# A helical minibinder against the sulfurtransferase Tum1

A surface that mixes hydrophobic side chains with charges of both signs poses a double problem: a binder must cover the former while leaving the latter paired or hydrated. Here that surface belonged to Tum1, a probable 3-mercaptopyruvate sulfurtransferase from Schizosaccharomyces pombe.

Target: MFSVGKKISFILPIKGVLQKLKDNAQKTVLLDATWYLPTDTKNGKKEYLESRLPGAQYFDIDEAKDHKNPLPHMLPPADEFASYVGKLGIDRNTNVIIYDRKGFFSSPRVFWTFKVFGHEHVFLFPNAFNAWKTEGLELETGEPRTPKPVVYEGAKLNKDLVASFDDIVKVIESPDAAGVHIVDARAHERFLGNVPESRPGLASGHIPTSINIPFTETTAAGITAPKPEEDLEKVFSSHGLTDKSVPIITSCGSGVTASVLFAALKECGFKDVRVYDESWSGYGKRANEDSSLLATGP

Starting 81-residue binder: DLEKVEKYIIMAYWLFELAREYLEEGKYDEALELVNLALKYAHRAHELSKKYGHTDLAEEAKRMIEEIEKLRQEIEDAMQS

Structure prediction before any mutation:
């Protein structure tokens, strides 16, 4: 009889977080990745400065980006990623545990960013503040720690985790050939093309051949946590996603909620998942100028 | 029970290490806050381990209290100079 190895999950309940904190052989950094839409009255950096999980550093997705690209939240160059996380005291061997105050909203984007640059010791902690307080653990207040910078070596973009516009075009032009699923995490009315996009110059609709799985179908209690794996598998199978070996490209407005789907799909064992980083912010502009790139309706 | 004791031991050690890092950075008020929290958890671990009869954990918690109190004194000394 063969012993079956335990599944390694990157989504940690609080007991898993405490176990990582117990391990003295490897440094652990908690990251607050809280981010809100620009129209929200809340500000993630401001909330972080008021209180945080003890010792947490702040990862600002609006700062750690390609500043030369006008599109929102585009991945930074590898050397700029390395410099950014090095200033947070993170080297390649650091365990990084990422949370956000909404629960499971912006932290998957940061998780994906670490994975893209080859950081393997990265984990998600959903529902962190509620879980922390339920365990009788205190938050940190006052001025946060400023860690000594370290050198982050070997950051290199993993093309297997990122889809480009050209990758999307190849799927559209040969939909039979690859069996690639393009999955749109946006709200259903935006997918259908029934409402205008908030940013000017973007077409209303979706990428031809894509299917819509609004990211909220993969979360529980609003956006507090991902659904359990068994329920996630039901969500994906109800949309025709049953073969774990078929390539998937996730998309959304700007790459944040597409990363929620990325994390949910990887948790369910889908082997080949990429995020289309431009998402609708880039694609919708092209589709506004070229109707062959646009689909509307179901 | 045993999980409650172990949880507080883990947190006491983690916060002790953080307080030391804050002290090294000269952030004395923050270091004091963290070391006092570490001490709170170490005392909880000590009290619970004695209550449940976990002698080895009680002795570990006692040693942690002593080390944490030393760090608190270092922080307090730094604040006075």
């Amino acid at each position: 009889m063969f012993s079956v190895g335990k599944k390694i999950s990157f989504i940690l309940p609080i007991k898993g977080v405490l176990q990582k904190l117990k391990d003295n052989a490897q440094k652990t950094v908690l990251l607050d990745a809280t981010w809100y839409l620009p129209t929200d009255t809340k500000n993630g950096k401001k909330e972080y400065l008021e209180s945080r999980l003890p010792g947490a550093q702040y990862f600002d997705i609006d700062e750690a980006k390609d500043h030369k690209n006008p599109l929102p939240h585009m991945l930074p160059p590898a050397d700029e990623f390395a410099s950014y996380v090095g200033k947070l005291g993170i080297d390649r061997n650091t365990n990084v545990i990422i949370y956000d105050r909404k629960g499971f909203f912006s932290s998957p984007r940061v998780f994906w960013t670490f994975k893209v640059f080859g950081h393997e010791h990265v984990f998600l902690f959903p529902n962190a503040f509620n879980a922390w307080k339920t365990e009788g653990l205190e938050l940190e207040t006052g001025e946060p720690r400023t860690p000594k910078p370290v050198v982050y070596e070997g950051a290199k973009l993993n093309k297997d985790l990122v889809a480009s516009f050209d990758d999307i075009v190849k799927v559209i032009e040969s939909p039979d050939a690859a069996g690639v699923h393009i999955v749109d995490a946006r709200a259903h009315e935006r997918f259908l093309g029934n409402v205008p996009e908030s940013r000017p110059g973007l077409a209303s609709g979706h990428i031809p051949t894509s299917i819509n799985i609004p990211f909220t179908e993969t979360t529980a209690a609003g956006i507090t946590a991902p659904k359990p794996e068994e329920d996630l598998e039901k969500v994906f199978s109800s949309h025709g996603l049953t073969d774990k070996s078929v390539p998937i490209i996730t998309s959304c407005g700007s790459g944040v909620t597409a990363s929620v789907l990325f994390a949910a799909l990887k948790e369910c064992g889908f082997k080949d998942v990429r995020v289309y980083d431009e998402s609708w912010s880039g694609y919708g502009k092209r589709a506004n100028e070229d109707s062959s790139l646009l689909a509307t309706g179901p | 029970d045993l999980e409650k004791v172990e949880k507080y031991i883990i947190m006491a050690y983690w916060l002790f290490e953080l307080a030391r890092e804050y002290l090294e950075e000269g952030k004395y008020d923050e270091a004091l806050e963290l070391v006092n929290l570490a001490l709170k958890y170490a005392h909880r671990a000590h009290e619970l381990s004695k209550k449940y009869g976990h002698t080895d954990l009680a002795e570990e918690a006692k040693r942690m209290i002593e080390e944490i109190e030393k760090l608190r004194q270092e922080i307090e000394d730094a604040m006075q100079s």

All structures and binding changes came from a predictive model's assessment of each variant, not from measurement. Each variant was made from, and compared with, the best design so far, called the reference. Residues belong to the binder unless assigned to the target.

## M11Y, E21S, Y22V and K27L

Met11 lay against target Leu18, Trp132 and Leu137, and Glu21 paired with target Arg145. Tyr22 and Lys27 hydrogen-bonded to the target loop spanning Glu140 to Thr146. Relative to the starting design, predicted affinity was sharply lowered. No reliable pose emerged; crowding at position 11 or lost loop bonds may have been responsible.

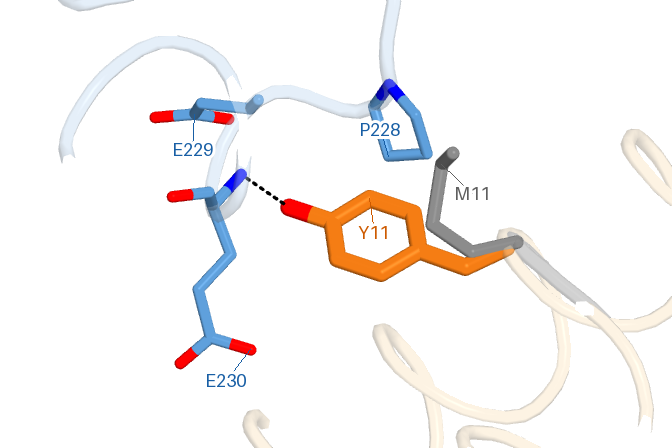
M11Y near target Pro228, Glu229 and Glu230, with the old binder overlaid on the new pose (old side chain gray, new orange, target residues blue). Only one of the repeated predictions is pictured each time, with dashes for its possible hydrogen bonds; the text goes by what most predictions agree on, which may be fewer bonds.

## E3L, K4E, E30R and E33Q

Glu3 paired with target Lys15, while Lys4 had no steady partner. Glu30 bonded to the backbone of target Glu143, and Glu33 to target Thr141. This variant's predicted engagement intensified greatly, and it became the reference.

Leu3 rested against target Lys15, Arg30 met target Gly142, and Gln33 grazed target Thr141. Lys7 and Ile10 gained contact with target Leu18, and Trp14 bonded to the backbone of target Pro54. Ending the repulsion between Glu30 and target Glu143 plausibly helped, although no swap was isolated.

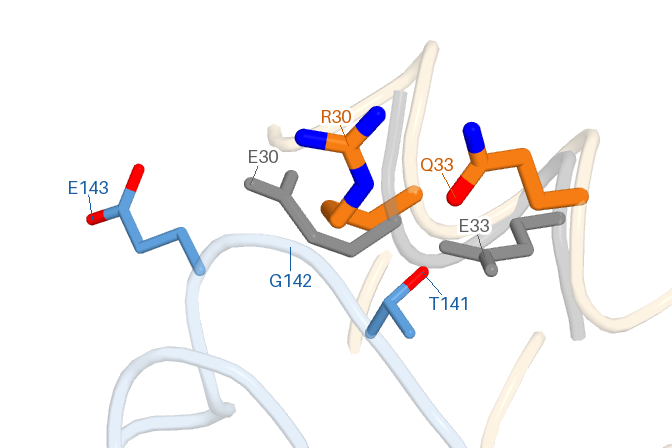
E30R and E33Q beside target Thr141, Gly142 and Glu143.

## L3T and Y41W

Leu3 touched target Lys15; Tyr41 covered target Leu137 and bonded to the backbone of target Glu138. Introducing these swaps brought a steep decline in predicted binding. The binder could not be placed reliably, perhaps because an indole could not reproduce tyrosine's fit and hydrogen bond.

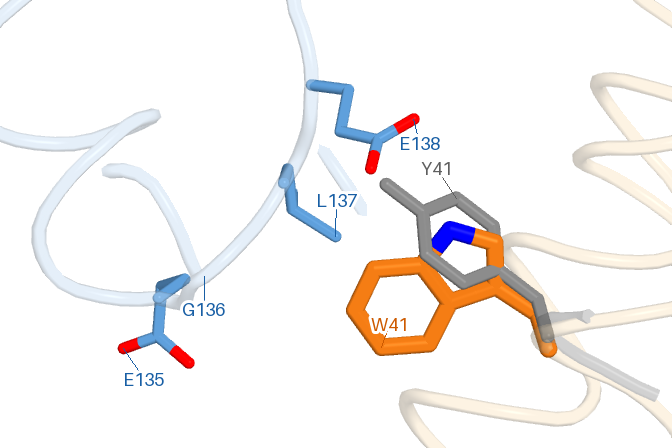
Y41W beside target Glu135, Gly136, Leu137 and Glu138.

## L3T and E6Y

Leu3 lay against target Lys15, and Glu6 only brushed target Lys22. The calculations indicated that these swaps strongly disfavored complex formation. Thr3 kept its contact, Tyr6 found no steady partner, and Tyr22 lost its bond to the backbone of target Glu143. Removing an acid near the target's lysines may have weakened electrostatic attraction.

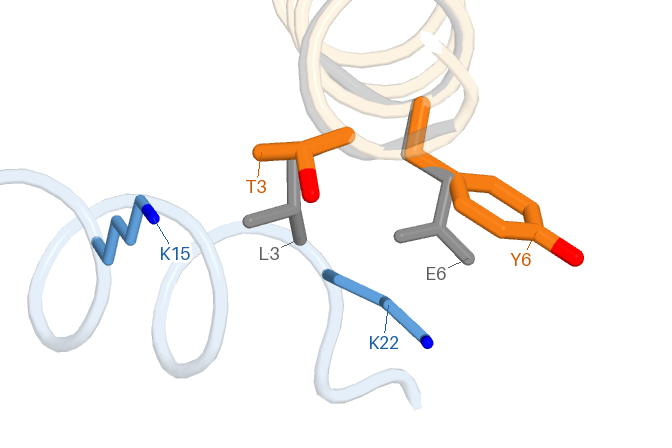
L3T and E6Y with target Lys15 and Lys22.

## E17L and M64L

Neither Glu17 in the first helix nor Met64 in the third touched the target steadily. In the model, the swaps appeared to boost binding, and both were carried forward. Neither leucine made a steady contact in this variant, leaving the gain unexplained; a better-stabilized helical bundle was one possibility.

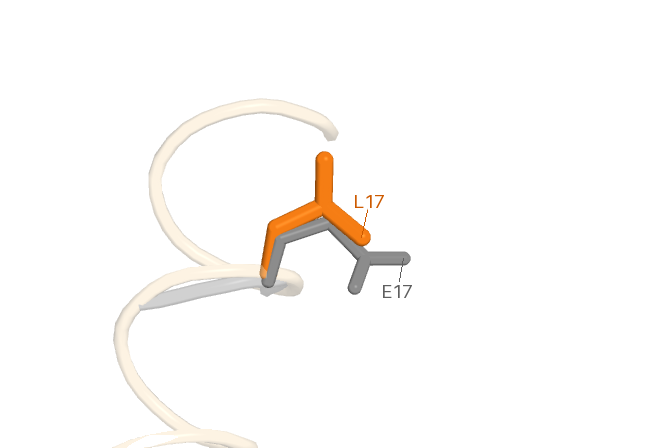
E17L, with no target residue close enough to draw.

## K7W, I10Y, M11V and Y41N

Lys7 formed a salt bridge with target Glu135. Ile10, Met11 and Tyr41 together covered target Leu18, Leu21, Trp132 and Leu137. With these swaps, the modelled complex seemed far more loosely bound. It had no dependable pose, probably because the swaps removed a charge pair while reshaping much of the hydrophobic face.

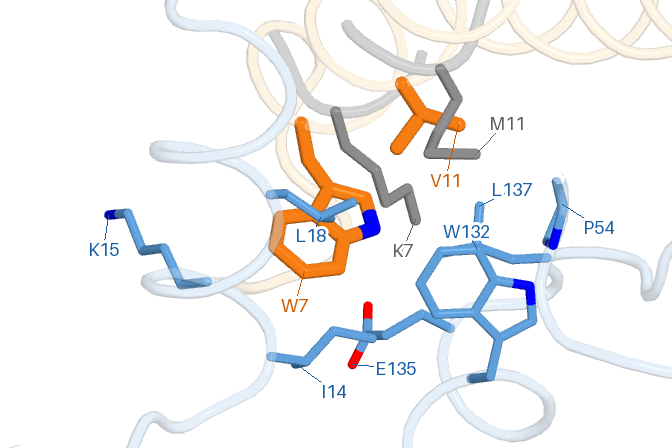
K7W and M11V among target Leu18, Trp132, Glu135 and Leu137.

## L3T, L17Q and L64M

Leu3 contacted target Lys15, whereas Leu17 and Leu64 had no steady partners. Against the reference, predicted affinity was slightly lowered. Thr3 lost its contact, while Trp14 reached target Thr28. So mild a cost suggested that L3T alone did not explain the large losses seen alongside Y41W or E6Y.

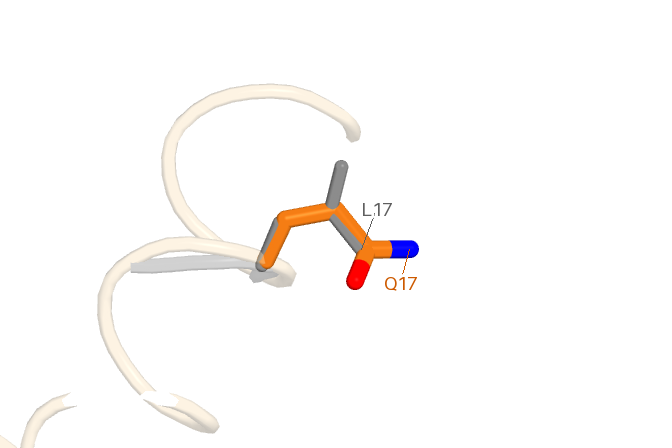
L17Q, with no target residue within drawing range.

## I10L, M11V, Y22W, E24W and K40T

Ile10 and Met11 sat on the hydrophobic patch, and Tyr22 lay along the target loop. Glu24 and Lys40 paired with target Lys148 and Glu138, respectively. This variant's computed engagement faded severely. No trustworthy pose remained, plausibly reflecting two lost salt bridges together with altered packing.

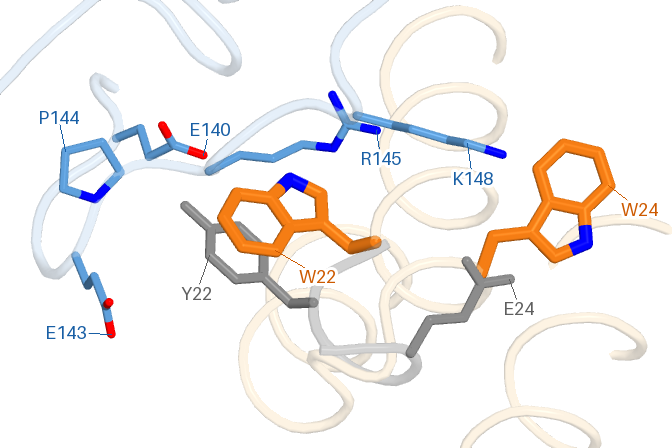
Y22W and E24W with target Glu140, Pro144, Arg145 and Lys148.

## D1S, L2P, L3E, L34M and R72L

Leu3 touched target Lys15, and Leu34 grazed target Glu140; Asp1, Leu2 and Arg72 made no steady contact. Introducing the swaps gave a slight improvement in predicted binding, and all entered the reference. Glu3 restored the salt bridge to target Lys15, and Met34 settled against target Glu140, although binder Leu18 lost target Arg145. Either new contact may have helped, as may the swaps that remained off the interface.

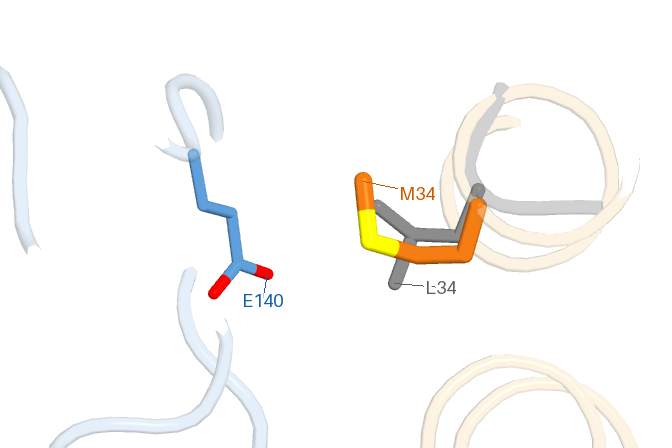
L34M beside target Glu140.

## S1D

Ser1, at the amino terminus, had no steady target partner. The calculations indicated that S1D was about neutral toward complex formation, and it was not kept. Asp1 likewise made no contact, which probably explained the indifference.

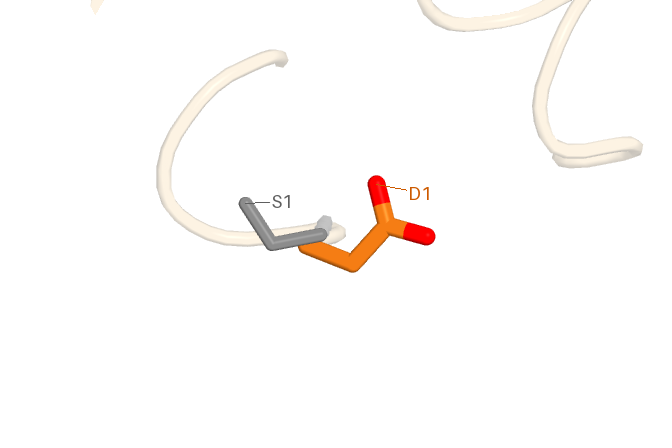
S1D, with no target residue near enough to show.

## Y22L

Tyr22 lay against target Glu140, Pro144 and Arg145, hydrogen-bonding to that glutamate and the loop backbone. In the model, Y22L appeared roughly neutral, and the reference stood. Leu22 retained only packing against target Arg145, which binder Leu18 now also reached, while Tyr13 and Trp14 shifted or lost contacts. The tyrosine's hydrogen bonds thus seemed dispensable, perhaps offset by repacking.

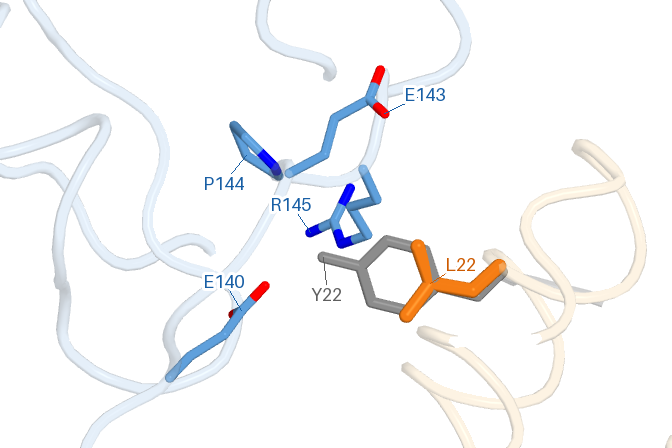
Y22L beside target Glu140, Glu143, Pro144 and Arg145.

## P2L and Q33E

Pro2 had no steady partner, and Gln33 skimmed target Thr141. With these swaps, the predicted complex seemed more loosely bound. Contacts at both positions were unchanged, but Glu6, Ile10 and Tyr13 lost target Lys22, Leu21 and Ala25, respectively, suggesting that the first helix had shifted.

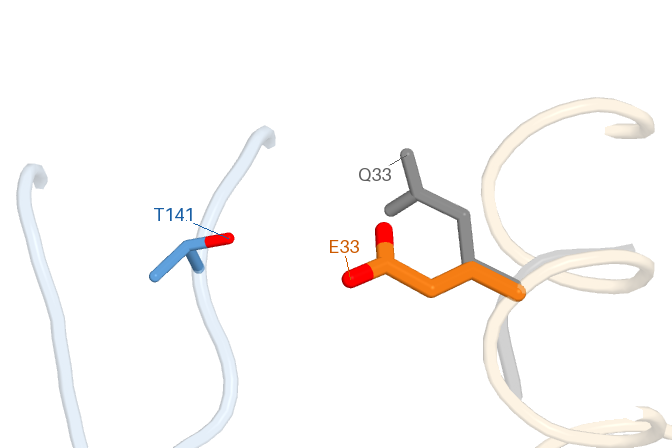
Q33E near target Thr141.

## S1D and P2L

Neither Ser1 nor Pro2 contacted the target steadily. Relative to the reference, predicted affinity was lowered. The replacements also stayed clear, but Lys7 lost target Leu137, Tyr13 and Trp14 lost target Ala25, and Trp14 gained packing against target Pro54 and Trp132. Because S1D alone was neutral, suspicion fell on P2L; proline often suits the start of a helix.

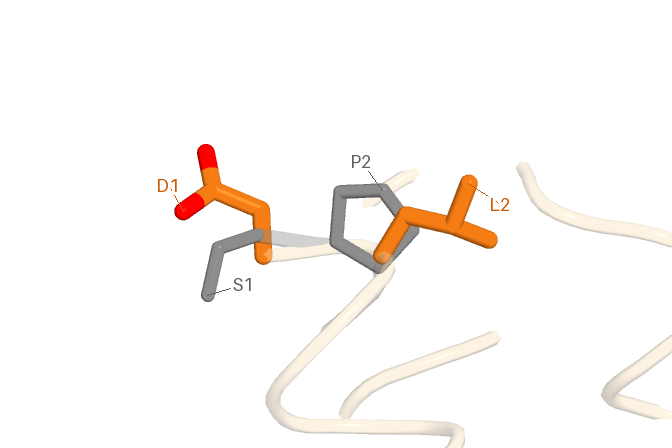
S1D and P2L, with no target residue close enough to draw.

## Q33E

Gln33, in the second helix, made only glancing contact with target Thr141. This variant's predicted engagement remained about steady, and the swap was not adopted. Glu33 touched just as lightly, again implicating P2L in the earlier paired loss.

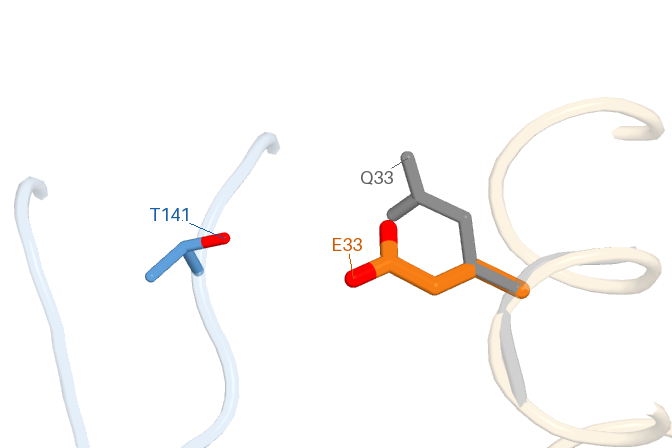
Q33E alongside target Thr141.

## The resulting design

The best design came from the variant that added D1S, L2P, L3E, L34M and R72L, and was predicted to bind far better than the start. Its net swaps were D1S, L2P, K4E, E17L, E30R, E33Q, L34M, M64L and R72L.

Final binder: SPEEVEKYIIMAYWLFLLAREYLEEGKYDRALQMVNLALKYAHRAHELSKKYGHTDLAEEAKRLIEEIEKLLQEIEDAMQS

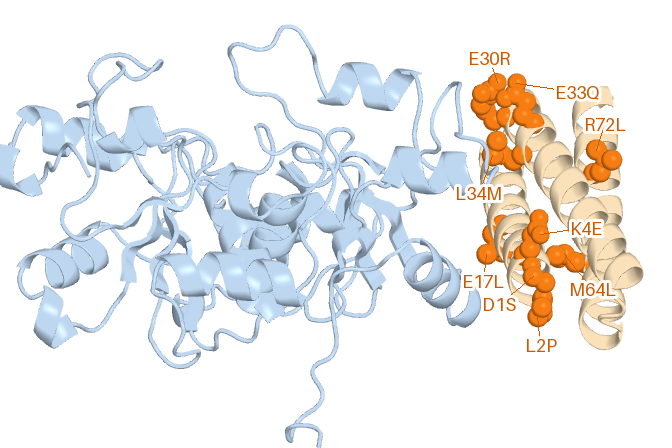
The final complex, with the target pale blue, the binder pale orange and side chains differing from the start as orange spheres.

## What the target wanted

The predictions favored a hydrophobic center, with Ile10, Met11, Trp14 and Tyr41 covering target Leu18, Leu21, Trp132 and Leu137. Complementary charges surrounded it: Glu3, Glu6, Glu21 and Glu24 met target Lys15, Lys22, Arg145 and Lys148, while Lys7, Lys27 and Lys40 met target Glu135, Glu143 and Glu138.

They also favored arginine over glutamate at position 30, leucines at 17 and 64, and proline at 2, although each preference was inferred from combined swaps. Position 22 accepted tyrosine or leucine, and position 33 glutamine or glutamate. The changes to avoid, on these predictions, were combinations that resized Met11 or Tyr41, removed the charge of Glu6, or replaced Pro2 with leucine.